# Designing a nanobody against an Hpt domain

A surface that mixes oily and charged side chains poses a chemical problem: a binder has to cover the nonpolar groups without leaving polar ones stripped of water and unpaired. This mostly helical site on an Hpt domain-containing protein from Eubacteriales is such a surface. Every structure and every effect on binding described here is computed, not measured.

Target sequence: MTAKEFYETIGQNYEEVLERLAGSEALVLKFLKKFSTDKTYAALEEAMAEGEAEMIFRQAHTLKGVAANLGLKPLFEHTQVLVEITRHGGTEGIQEAFSKIKADYEEMIRLIDQVE

Starting nanobody: EVQLLESGGGLVQPGGSLRLSCAASGRTSSIESMGWFRQAPGKGREFVATILLDFGIPYYGDSVKGRFTISRDNSKNTAYLQMNSLRAEDTAVYYCAAVTHAFLFGRDPEDVNYWGQGTQVTVSS

Numbering runs sequentially along each chain and follows no antibody scheme. The nanobody meets the target through its CDR2 and CDR3 loops. Each design is compared with its parent, the best design so far.

## Y59R

Q: What happens when arginine replaces the CDR2 tyrosine Y59?

A: Y59R ranks lower than the parent. The tyrosine hydrogen-bonds to the backbone of target R20, whereas the arginine only rests against that residue. Losing the bond and bringing positive charges together probably both hurt.

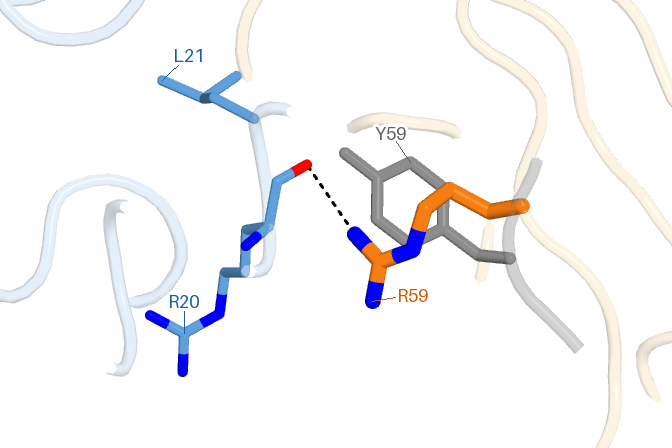
Y59R beside target R20 and L21, with the old side chain gray, the new one orange and target residues blue. These views use one predicted model apiece and draw its polar contacts as dashes; the text goes by what most predictions agree on, which may be fewer bonds.

## F105L

Q: How does leucine compare with phenylalanine at CDR3 position 105?

A: F105L underperforms badly in silico. The ring lies against target R20, F31 and N69, while leucine reaches only N69. A flat aromatic face probably suits the neighboring arginine and phenylalanine better than a branched chain does.

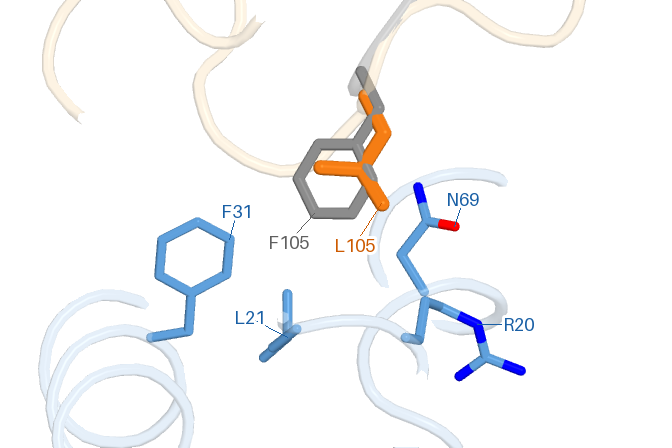
F105L with target R20, L21, F31 and N69.

## H101L

Q: What follows from making CDR3 position 101 nonpolar?

A: H101L is predicted to impair binding severely. Histidine hydrogen-bonds to target D38 and T40 and leans on T62. Leucine cannot form those bonds and only grazes the patch, which likely leaves its polar groups without a partner.

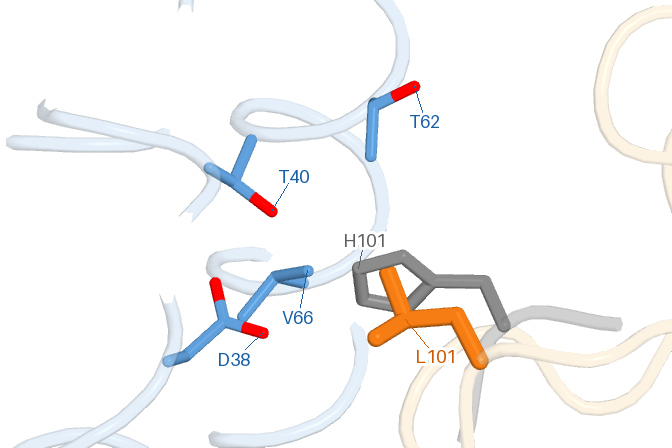
H101L with target D38, T40, T62 and V66.

## L104N

Q: How does a polar asparagine fare at CDR3 position 104?

A: L104N ranks lower. Leucine covers target T62 and G65, and its backbone hydrogen-bonds to target N69. Asparagine is similar in size but hardly engages any of them, suggesting that this stretch of helix prefers a nonpolar cover.

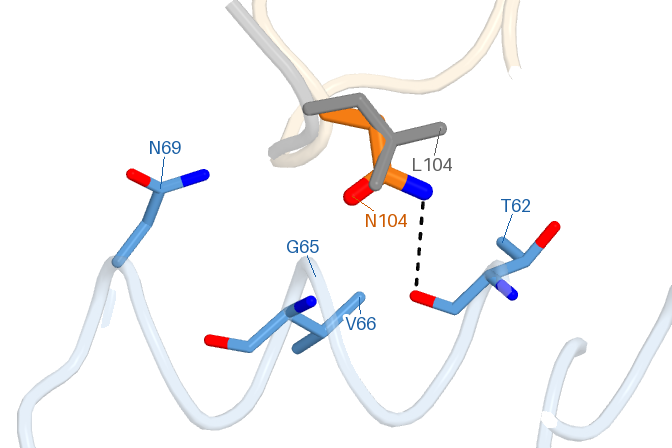
L104N with target T62, G65, V66 and N69.

## A102E

Q: What does a negative charge do at CDR3 position 102?

A: A102E outperforms the parent in silico and is carried forward. Alanine only brushes target F31 and K34. The longer glutamate lies against K34 and forms a salt bridge with it, so reach and complementary charge plausibly explain the gain.

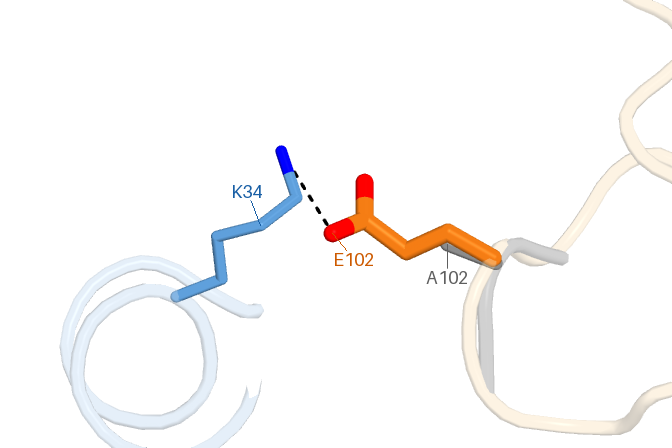
A102E beside target K34.

## F55Y+E110L

Q: What if CDR2 gains a hydroxyl at position 55 while CDR3 trades glutamate for leucine at 110?

A: F55Y+E110L ranks higher and becomes the parent. Tyrosine preserves the ring's contacts with target L27 and F31 and adds a hydrogen bond to K30. Leucine stays against target H61 but gives up the glutamate's hydrogen bond to it and the salt bridge with target R87. Those polar links appear dispensable here, though neither mutation can be credited alone.

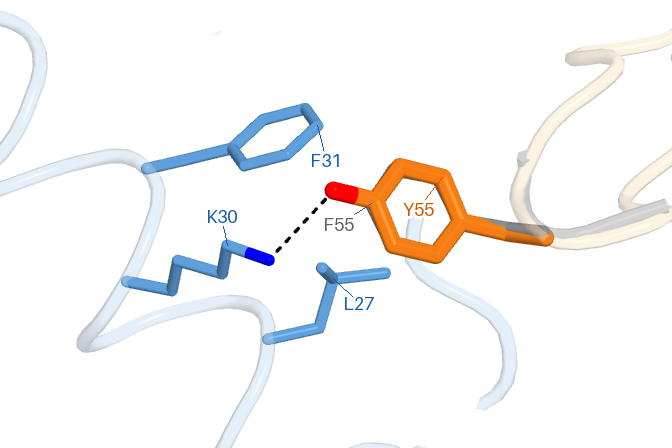
F55Y with target L27, K30 and F31.

## F103W+L110I

Q: How does CDR3 respond to tryptophan at 103 together with isoleucine at 110?

A: F103W+L110I ranks far lower. The phenylalanine occupies a pocket lined by target F31, K34, F35, D38 and V66. Tryptophan exchanges the D38 contact for target L70, and binder F105 loses touch with target R20 and L21. Isoleucine retains target H61 and adds target F57. The larger ring may displace the loop, but the two effects are not separated.

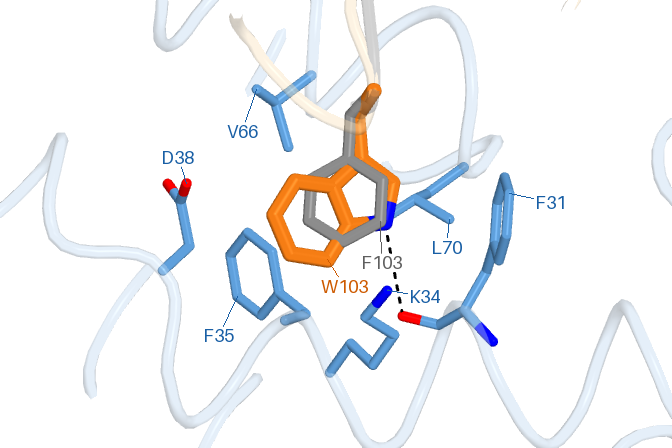
F103W among target F31, K34, F35, D38, V66 and L70.

## I57T

Q: What is the effect of threonine at CDR2 position 57?

A: I57T is predicted to impair binding greatly. Isoleucine nestles against L21 and A22 in a target loop. The smaller, more polar threonine merely skims target A22 and L27, probably leaving that hydrophobic patch poorly covered.

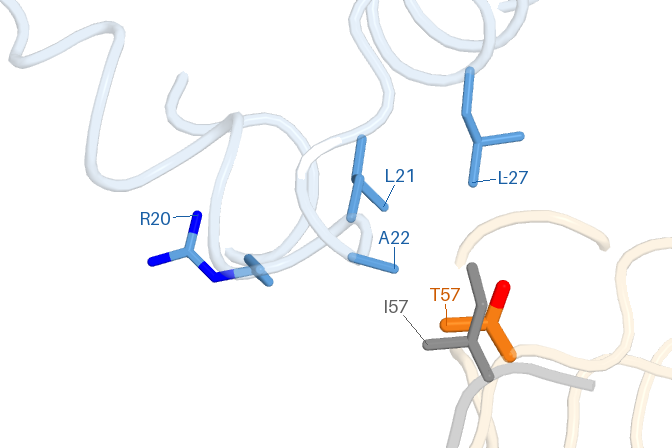
I57T with target R20, L21, A22 and L27.

## F105I

Q: How does isoleucine perform at binder position 105?

A: F105I underperforms in silico. It keeps contact with target R20 and N69 but loses L21 and F31, which the ring reaches in this parent. Hydrophobicity alone again seems insufficient.

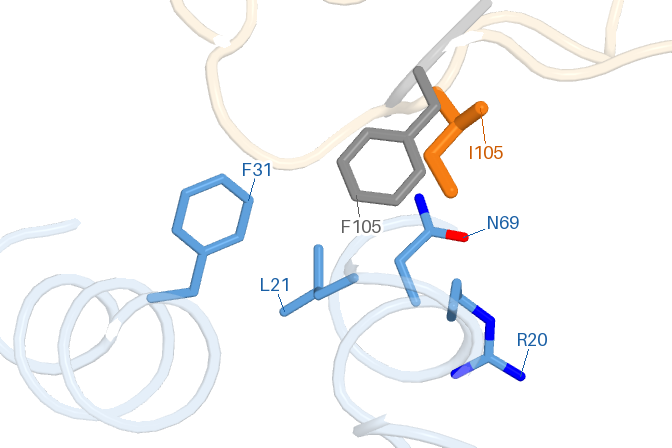
F105I with target R20, L21, F31 and N69.

## H101R

Q: What happens with a positively charged arginine at binder position 101?

A: H101R ranks lower. Arginine turns the hydrogen bond with target D38 into a salt bridge and still bonds to T40, so its own contacts do not explain the result. Binder F105 loses target L21, hinting that the longer side chain may shift the loop.

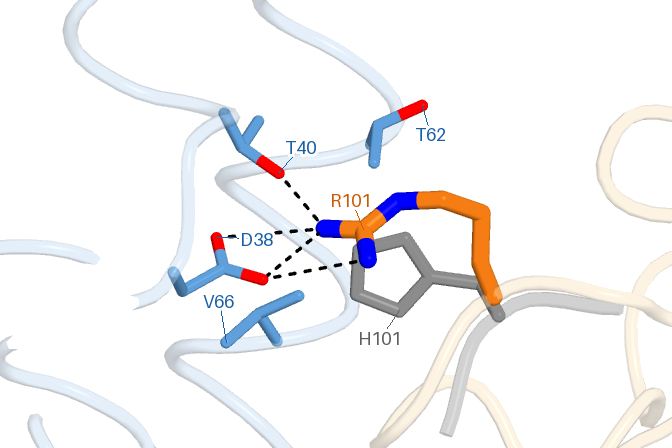
H101R with target D38, T40, T62 and V66.

## F105P

Q: What does proline do at binder position 105?

A: F105P is predicted to impair binding. Proline retains target N69 but loses R20, L21 and F31. Its compact ring closes onto the backbone and probably cannot span the surface that phenylalanine covers.

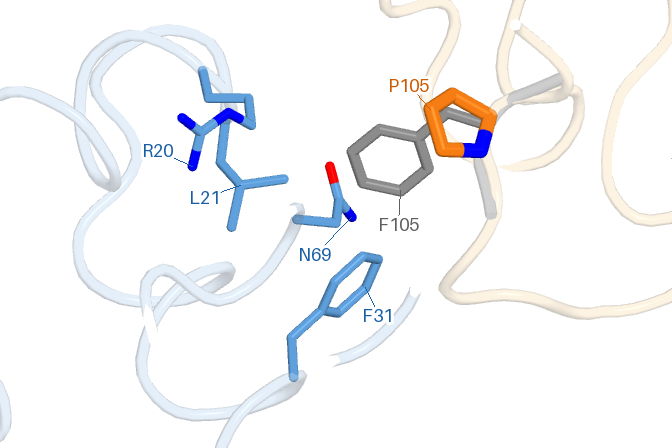
F105P with target R20, L21, F31 and N69.

## F103L

Q: How does leucine compare with phenylalanine at binder position 103?

A: F103L outperforms the parent in silico and is kept. Leucine touches the same target residues, F31, K34, F35, D38 and V66, and preserves the backbone hydrogen bond to N69. Binder R107 also regains a hydrogen bond to target N69. The smaller side chain may let the loop settle more comfortably, although the pocket contacts themselves show no reason for the gain.

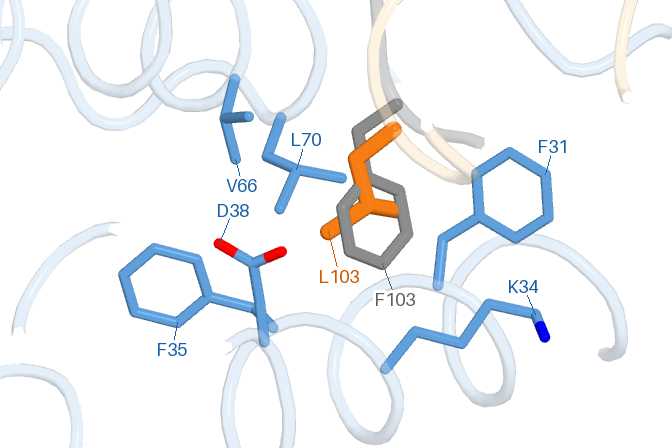
F103L among target F31, K34, F35, D38, V66 and L70.

## L104F

Q: What follows from placing an aromatic ring at binder position 104?

A: L104F ranks far lower. Phenylalanine still meets target T62 and G65 but loses V66. The hydrogen bonds from binder R107 to target N69 and from binder D108 to target H61 also disappear, as though the extra bulk props CDR3 away from the helix.

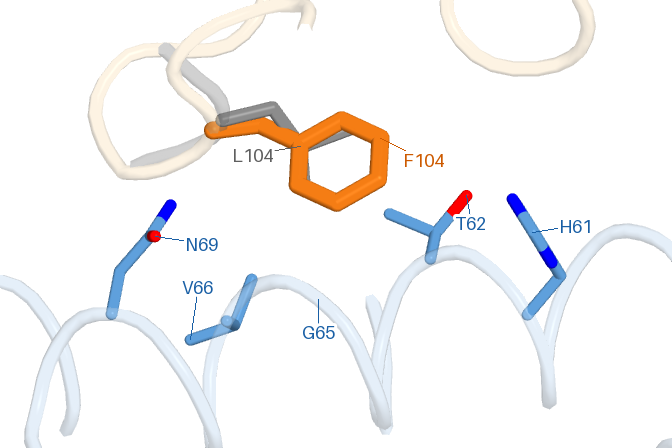
L104F with target H61, T62, G65, V66 and N69.

## L103H+F105L

Q: How does the binder fare with histidine at 103 and leucine at 105?

A: L103H+F105L underperforms by a wide margin in silico. Histidine adds hydrogen bonds to target D38 and the backbone of F31 and F35, while leucine at 105 loses target L21 and F31. Burying a polar ring may cost more than its bonds repay. However, F105L alone ranks far lower in an earlier parent, so histidine's share is uncertain.

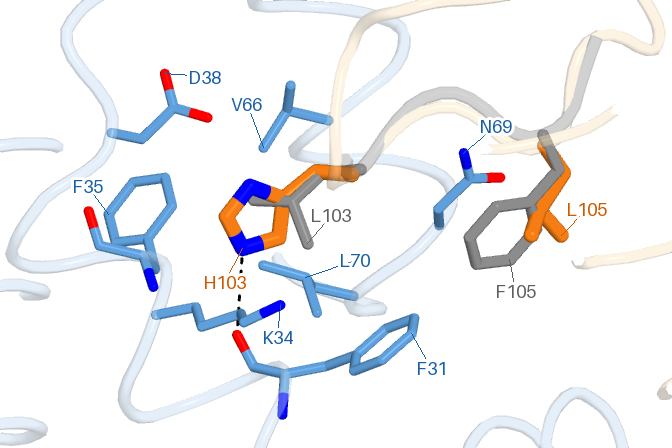
L103H+F105L with target F31, K34, F35, D38, V66, N69 and L70.

## Y59T+L103V

Q: What happens when binder positions 59 and 103 both become shorter?

A: Y59T+L103V is predicted to impair binding sharply. Threonine loses the tyrosine's hold on target R20 and finds no lasting replacement. Valine picks up target L70 but lets go of F35 and D38. Either mutation could matter, as both appear to sacrifice reach.

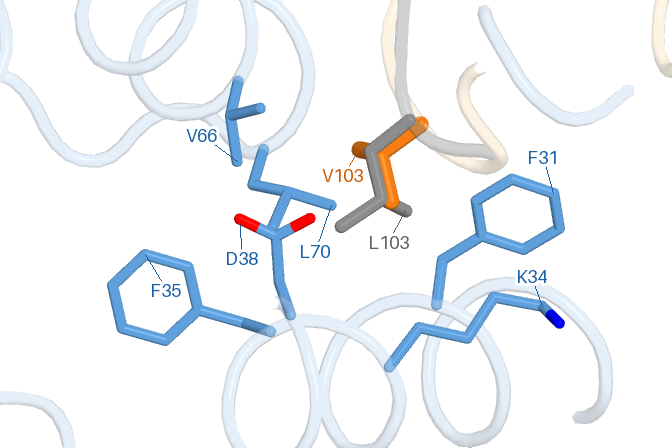
L103V among target F31, K34, F35, D38, V66 and L70.

## L103F+L110F

Q: How does phenylalanine perform at both binder positions 103 and 110?

A: L103F+L110F ranks lower. The ring at 103 keeps the pocket contacts and adds target L70, while the ring at 110 meets target F57 and H61 just as leucine does. These contacts offer little explanation. Reversing the favorable F103L mutation may account for the drop, leaving the effect of L110F unresolved.

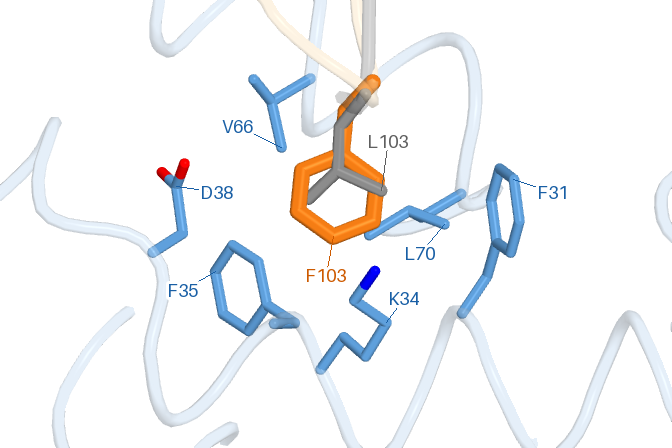
L103F among target F31, K34, F35, D38, V66 and L70.

## I57K

Q: What does lysine do at binder position 57?

A: I57K underperforms in silico. Lysine keeps target A22 but loses L21, and binder Y55 no longer hydrogen-bonds to target K30. As with threonine, a more polar side chain seems a poor match for this nonpolar patch.

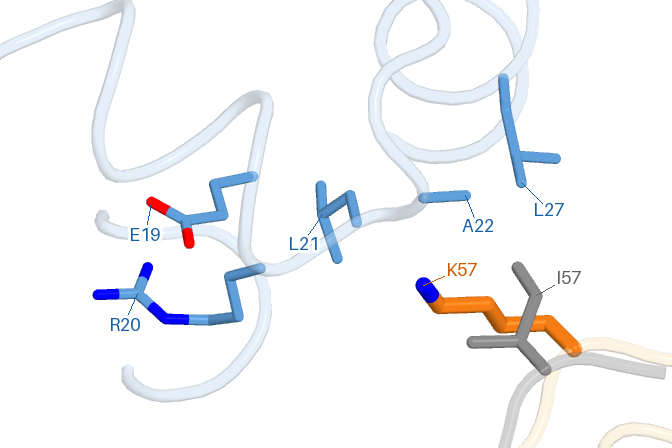
I57K with target E19, R20, L21, A22 and L27.

## The final design and what the target wants

The best design carries F55Y+A102E+F103L+E110L. It ranks far higher than the starting nanobody, and its interface is predicted with confidence.

Final sequence: EVQLLESGGGLVQPGGSLRLSCAASGRTSSIESMGWFRQAPGKGREFVATILLDYGIPYYGDSVKGRFTISRDNSKNTAYLQMNSLRAEDTAVYYCAAVTHELLFGRDPLDVNYWGQGTQVTVSS

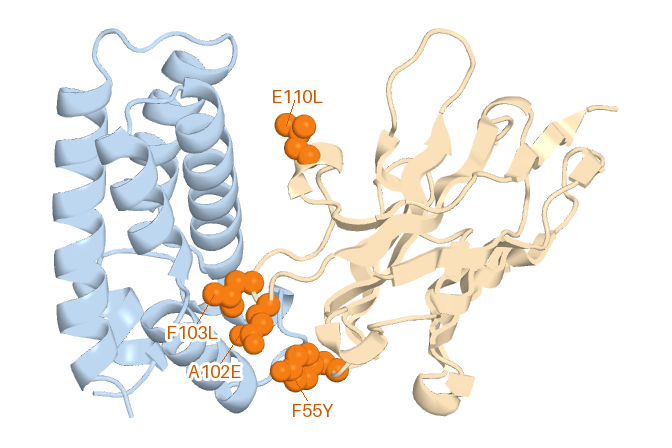
The final complex, with the target pale blue, the binder pale orange and side chains that differ from the start as orange spheres.

The predictions favor a closely fitted hydrophobic center in CDR3: leucine at 103 in the pocket by target F31 and F35, leucine at 104 over target G65 and V66, and phenylalanine at 105 spanning target R20, L21 and F31. Beside it, they favor histidine at 101 for target D38 and T40, and glutamate at 102 for target K34.

In CDR2, they favor nonpolar isoleucine at 57 and a tyrosine at 59 that reaches the backbone of target R20. Binder Y55 and L110 are supported only as a pair.

They disfavor extra bulk at 103 or 104, nonaromatic replacements at 105, and polar side chains at 57 or 104. An added salt bridge or hydrogen bond looks most promising where it leaves the neighboring hydrophobic fit intact.